# Side-chain swaps in a nanobody designed against a bacterial endonuclease

The target was a bacterial endonuclease, possibly a single domain of it: MSNQYFVYIMTFAGNPVLYTGVTNNLKHRAVKHREKLADGFTKKSNMTKLVYFETCEDVNEAISKEKQIKEDSRQKKLGLIQPMNPEWIDLYENL

The starting nanobody, numbered sequentially along its chain, was: EVQLVESGGGLVQTGDSLRLSCAASGSISSNAQMAWFRQAPGKQRELVARVLVGGGIYYADFAKVRFTISRDTAKQTVYLQMSSLRPEDTAVYYCAVQGSLKVYWGQGTQVTVSS

A model of the two together, with the target as the first chain:
Amino acid sequence: MSNQYFVYIMTFAGNPVLYTGVTNNLKHRAVKHREKLADGFTKKSNMTKLVYFETCEDVNEAISKEKQIKEDSRQKKLGLIQPMNPEWIDLYENL
Amino acid sequence: EVQLVESGGGLVQTGDSLRLSCAASGSISSNAQMAWFRQAPGKQRELVARVLVGGGIYYADFAKVRFTISRDTAKQTVYLQMSSLRPEDTAVYYCAVQGSLKVYWGQGTQVTVSS
């Protein structure tokens, strides 16, 4: 398996809540978020956007970064997102 | 610790083409996201085009037809081929690379399109 990890931030339409994760397969993870099962999740998963990610080759470093970002305030997370994604587009569409 | 150097800007006429280059020095991931932004006088910096990990490409609406982004990962270089240039394309064009928790920016290259 490739030693490539992704630390990412996802949100919904309108950008109300930012959540952070880590994965070794960003495309697959983004699909899973969109395909959440049952009930109200269909509306929620249809609006899920991938708004930030960075790559990392070391799993321990990736986990540490994910924890760090997860604990950051909304304002600090905006500081990660906006420089490369000022339009808040769903980066999944071009993965 | 990453340094980006843009080149290829200049003064051209409406309808001309230009190719911008951005060479990265220092250690970047071969998968690093790279992008071109531009900033016209009195305006905010705006995204022109982005190359994502895996090679997927995004263009801003104004760039979709006339500009092409490409990447040479071996040279750590990203290019922007601009064609059918218009006076409204006049701006400083900046290269950007997504690093860990920060974005690296070049100093920019001026593109001026006269009527």

All structures and outcomes described here were computed, and none was tested experimentally.

## The binder's CDR1 and CDR3 loops

The first candidate carried S29P/G99E. Binder S29, in CDR1, had grazed target T55, and G99, in CDR3, had grazed target Y52 and E54. With these swaps installed, the nanobody was predicted to be an inferior binder to its parent, the best design so far. Neither new residue held a steady contact. Some contacts formed elsewhere, but binder N31 lost its hydrogen bond to target Q4, and packing on target F6 and F53 thinned. A rigid proline or an acid near target E54 could have been responsible.

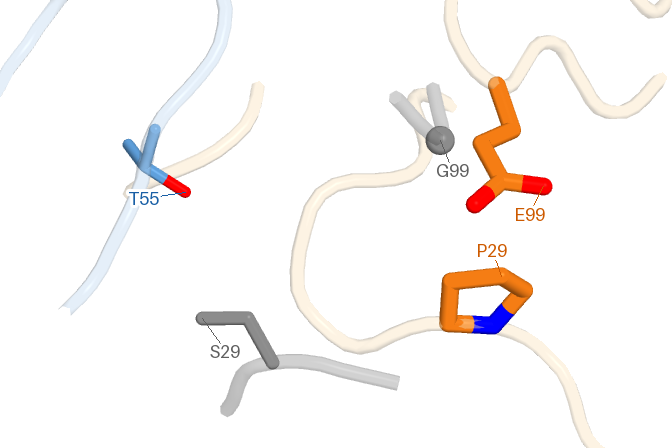
S29P/G99E near target T55, with old side chains in gray, new ones in orange and target residues in blue. These views use one predicted model apiece and draw its polar contacts as dashes; the text counts only contacts that most of the models share.

S29K/L101V paired a lysine at the same CDR1 site with a change in CDR3, where binder L101 had packed against target I69 and L80 and made a backbone hydrogen bond to E54. This variant's predicted binding was far weaker than the parent's. No reliable pose emerged. Valine may have been too short to reach those helical residues, although the lysine could also have contributed.

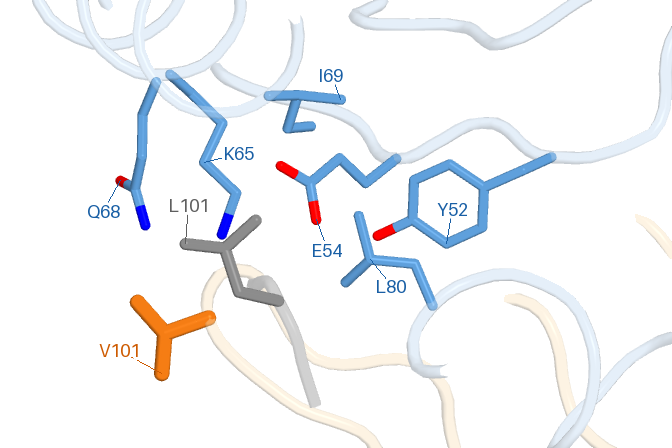
L101V among target E54, K65, I69 and L80.

## The surface from target F53 to N94

V53I/Y58Q altered CDR2. Binder V53 had rested on target F6 and F53, while Y58 had hydrogen-bonded to target E87 and packed on I89. The pair amounted to a large predicted loss for binding, and the complex could not be modelled with confidence. Crowding by isoleucine and removal of the aromatic ring were both plausible causes.

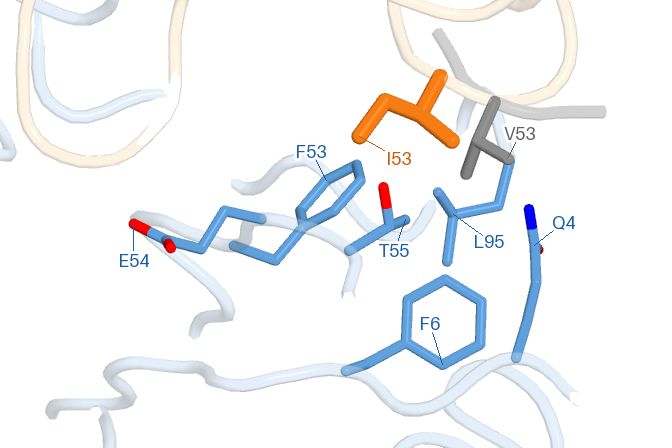
V53I beside target F6, F53 and T55.

Q33D changed a CDR1 glutamine that had packed on target F53 and hydrogen-bonded to its backbone. Here the single swap sharply lowered predicted binding, leaving no dependable pose. Aspartate is shorter and lacks the amide donor, so it probably could not maintain the bond to the target strand, and it brought a charge next to an aromatic ring.

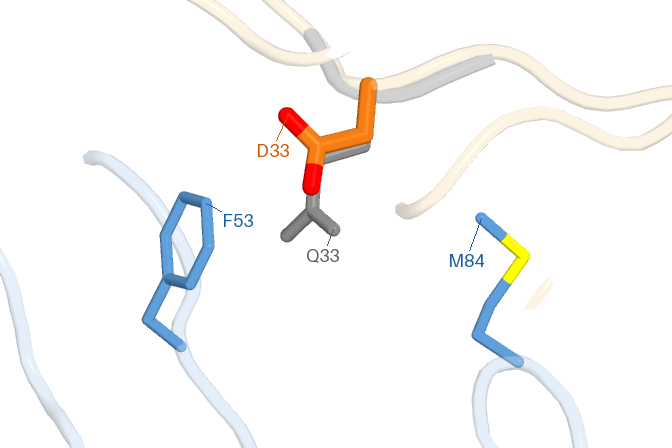
Q33D near target F53 and M84, overlaid on the parent's pose.

Y58F/S100G removed two binder hydroxyls. Y58 had hydrogen-bonded to target E87 while lying on I89, and S100 had hydrogen-bonded to target E54 and K65. Predicted binding by this variant trailed the parent's by a wide margin, and its placement was uncertain. The lost polar contacts may have mattered, as may the flexibility that glycine added to CDR3.

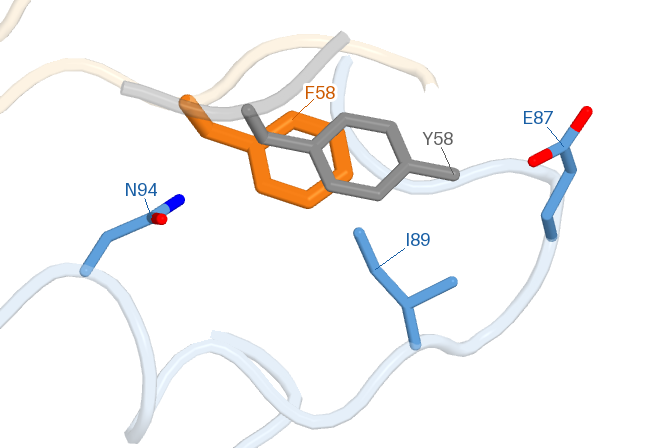
Y58F beside target E87, I89 and N94.

S29G/G56I replaced two peripheral binder residues: S29 had brushed target T55, and G56, in CDR2, had brushed target N94. In modelled binding, the variant was severely impaired and found no convincing pose. Such faint contacts did not explain the result, though the CDR2 turn may have needed a backbone shape available to glycine.

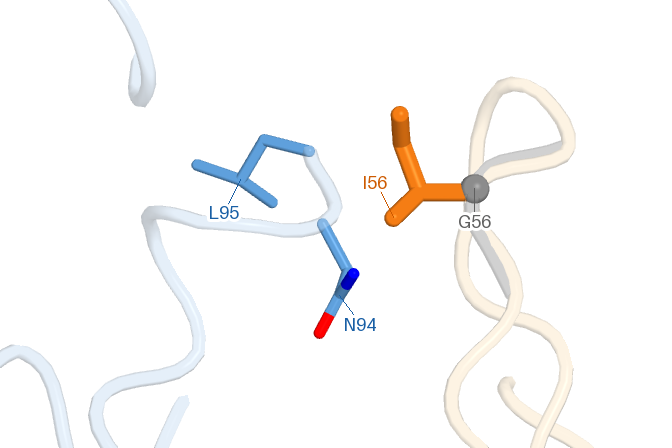
G56I near target N94 and L95, overlaid on the parent's pose.

## The patch around target M84

R50M exchanged a CDR2 arginine that had hydrogen-bonded to the backbone of target M84. With methionine installed, the nanobody was predicted to be a superior binder, and it became the parent. M50 gave up the hydrogen bond but packed against target M84 and L91. Covering these hydrophobic side chains apparently outweighed the polar contact in this background.

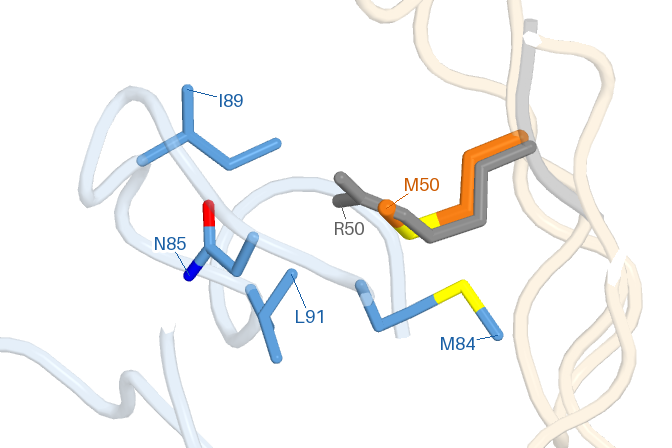
R50M among target M84, N85, I89 and L91.

A35G removed the methyl group of a CDR1 alanine that had lightly touched target M84. This variant's computed binding was much weaker than the parent's. Glycine made no steady contact with the target. The lost contact seemed too small to account for the effect, so the alanine may also have steadied the binder's own strand.

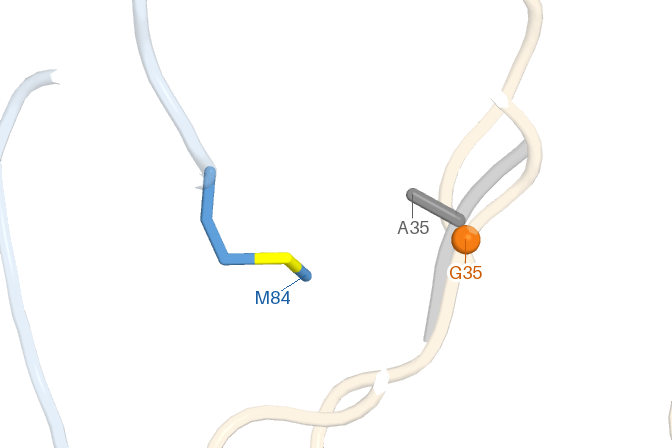
A35G next to target M84.

## The CDR3 pocket and the flanking contacts

L101F enlarged the binder leucine that had packed on target I69 and L80 and hydrogen-bonded to E54 through its backbone. The swap was a non-event for predicted binding and was not retained. Phenylalanine preserved those contacts and also reached target K65 and Q68. The pocket seemed to have room for a ring, although the wider contact brought no clear benefit.

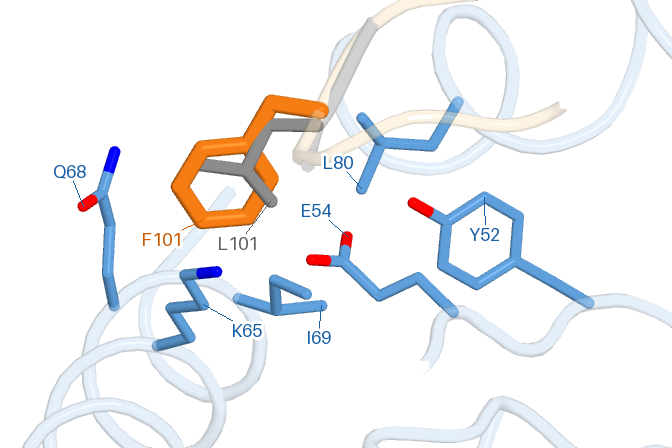
L101F among target E54, K65, Q68, I69 and L80.

S100T/L101Q changed both that leucine and the adjacent binder serine, which had hydrogen-bonded to target E54 and K65. Here predicted binding fell steeply. T100 only packed on target K65, and Q101 merely skimmed target Y52, E54, Q68 and L80. Binder W105 also lost contact with target P83. The hydrogen bonds and hydrophobic packing at the loop tip had disappeared together, so neither swap could be blamed alone.

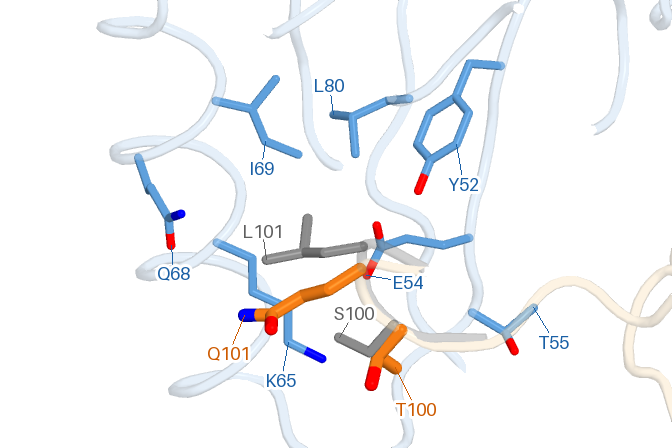
S100T/L101Q near target E54, K65, Q68, I69 and L80.

S29E/L101H replaced binder S29, now in faint contact with target Q4, and L101, still seated against target I69 and L80. The variant's expected binding lagged far behind the parent's, with no trustworthy pose. Histidine's polar ring may have suited the hydrophobic pocket poorly, but the glutamate's share was unknown.

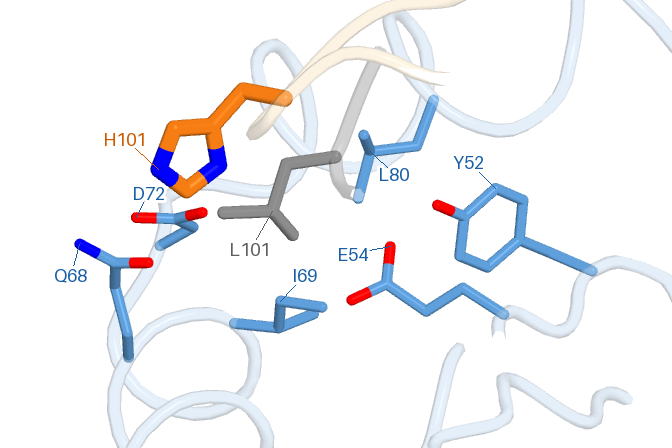
L101H near target Y52, E54, I69 and L80.

A96F/S100D altered binder A96, which had packed on target M84, and S100, the hydrogen-bonding partner of target E54 and K65. In predicted binding, this candidate was badly impaired, and no orientation was well supported. Phenylalanine may have overfilled the space beside target M84, while aspartate risked repulsion from E54.

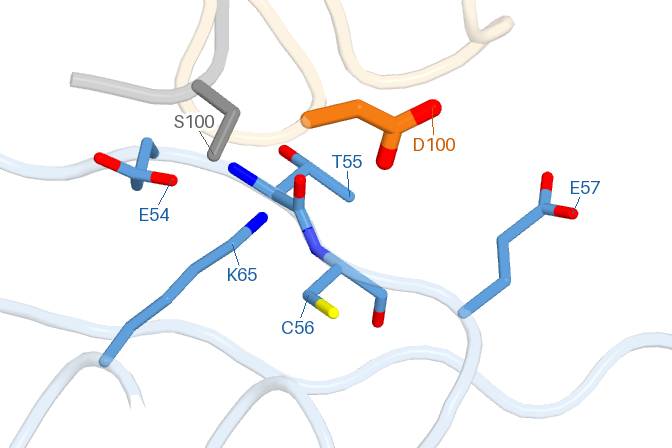
S100D near target E54, E57 and K65, overlaid on the parent's pose.

V53T put a hydroxyl on the CDR2 residue that had packed against target F6 and F53. With threonine installed, the nanobody was predicted to be an equivalent binder, and the parent was kept. T53 held both contacts and added target T55. Its valine-like shape probably preserved the fit.

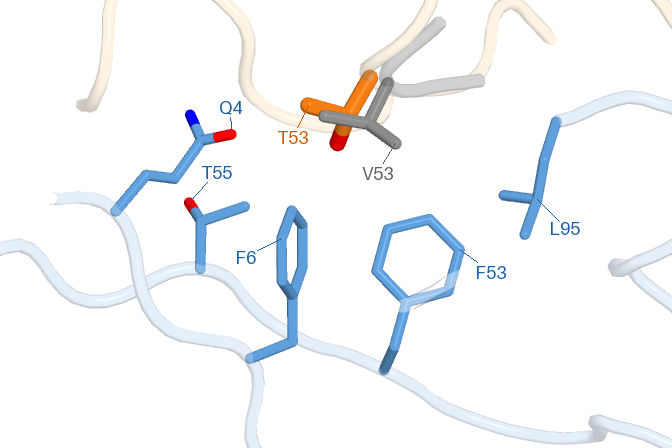
V53T beside target F6, F53 and T55.

Y58R/V97I changed binder Y58, which in this parent packed on target I89, and CDR3 residue V97, which barely met target M84. Predicted binding was far weaker than the parent's, and the pose was unresolved. Despite the acidic target residues nearby, arginine may have been a poor substitute for a ring lying on I89. The isoleucine's effect could not be separated.

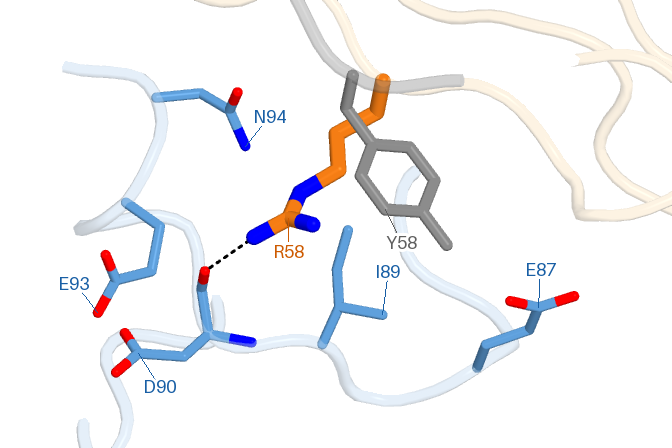
Y58R near target E87, I89, D90 and E93.

L101F/V103R replaced binder L101, in the pocket at target I69 and L80, and V103, which had packed on target P83 and M84. The combination was a heavy predicted loss for binding and gave no credible pose. Because L101F alone had been neutral in the same parent, suspicion fell on V103R, which brought a long, charged side chain to a nonpolar patch.

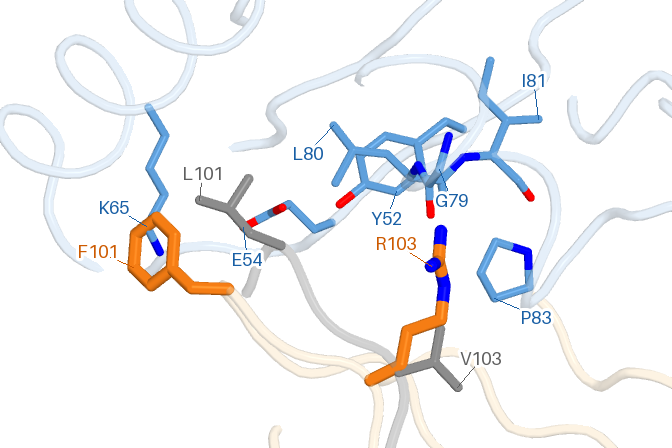
L101F/V103R near target E54, L80 and P83, overlaid on the parent's pose.

G99Q/L101F combined that phenylalanine swap with a change at binder G99, which had only grazed target Y52 and E54. Here the swaps raised predicted binding, and both were carried forward. F101 kept its backbone hydrogen bond and now packed on target V7, E54, C56, K65 and I69, rather than L80. Binder Q98 gained a hydrogen bond to the backbone of target F53, and N31 and A35 gained packing, while L52, V53 and A96 each lost a contact. Q99 itself hardly touched target E54. Since L101F alone had been neutral, glutamine may have helped indirectly, by shaping the loop so that the ring sat differently.

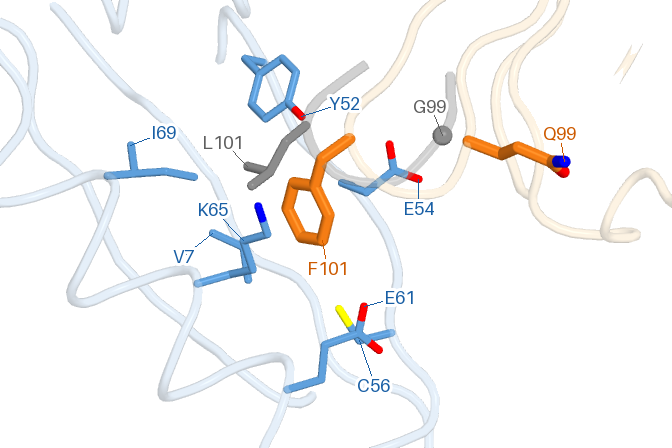
G99Q/L101F among target V7, E54, C56, K65 and I69.

## The span from target F53 to M84

A35V/K102G enlarged binder A35, now packed on target M84, and removed the side chain of CDR3 residue K102, which had brushed target E54. Modelled binding by the variant fell far short of the parent's, without a settled pose. Valine may have crowded the methionine, or glycine may have loosened CDR3.

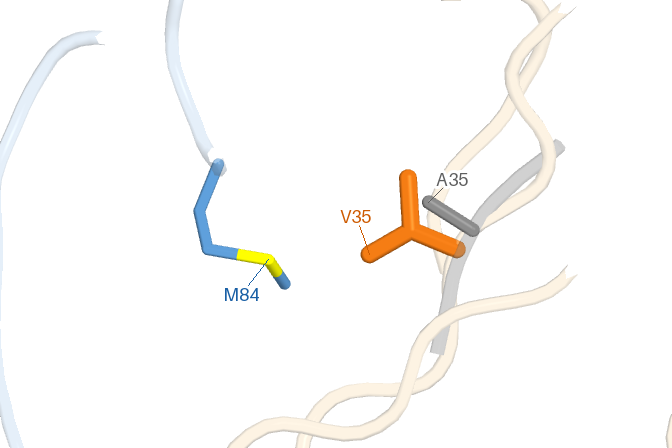
A35V next to target M84.

M50R/V53T restored the original arginine in place of binder M50, which had packed on target M84, and changed V53, which had packed on target F53 and T55. In predicted binding, the variant was improved, and both swaps were kept. R50 recovered its hydrogen bond to the backbone of target M84 and this time also packed on M84 and L91. T53 held the valine's contacts, and binder L52 regained target L91. Arginine thus seemed to supply the packing that had earlier favored methionine, together with a polar contact, although neither swap was tested alone in this parent.

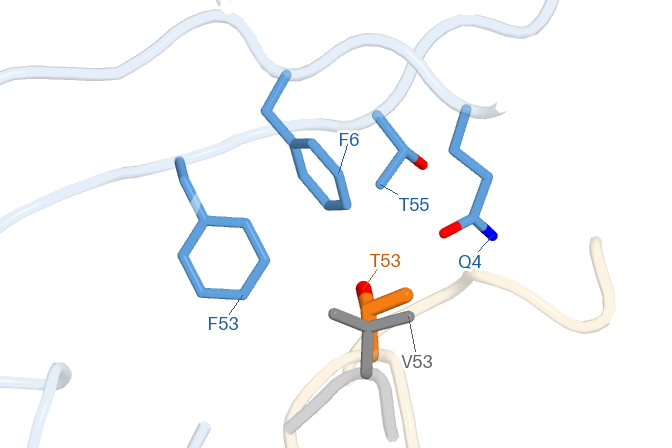
V53T beside target Q4, F6, F53 and T55.

## The interface as a whole

The best design differed from the start by V53T/G99Q/L101F and was predicted to bind far better, with a confidently modelled interface. Its sequence was: EVQLVESGGGLVQTGDSLRLSCAASGSISSNAQMAWFRQAPGKQRELVARVLTGGGIYYADFAKVRFTISRDTAKQTVYLQMSSLRPEDTAVYYCAVQQSFKVYWGQGTQVTVSS

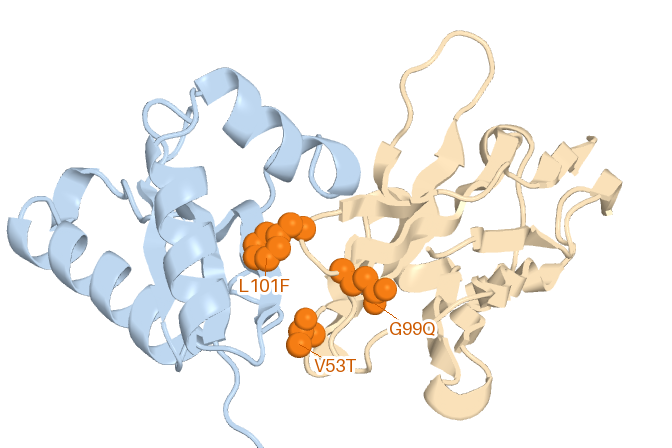
The final complex, with the target in pale blue, the binder in pale orange and side chains that differ from the start as orange spheres.

The predictions favored a binder that hydrogen-bonded to the target's F53–E54 strand and covered the hydrophobic surfaces on either side. Binder Q33, Q98 and the backbone of positions 100 and 101 supplied the hydrogen bonds. Position 101 suited leucine or phenylalanine against target I69, with the ring helping only alongside Q99. The patch at target P83 and M84 was covered by small nonpolar binder residues at 35 and 103, supported by framework F37 and W105. Position 50 did best with a long side chain reaching target M84 and L91. Position 53 accepted valine or threonine on target F53, and Y58 covered target I89.

The clearest swaps to avoid were Q33D and A35G, each harmful alone in the predictions, followed by V103R. Polar or shorter residues at binder position 101, bulk at 35, 56 or 96, and replacement of Y58 or S100 were also disfavored, though only in paired swaps that left their individual costs uncertain.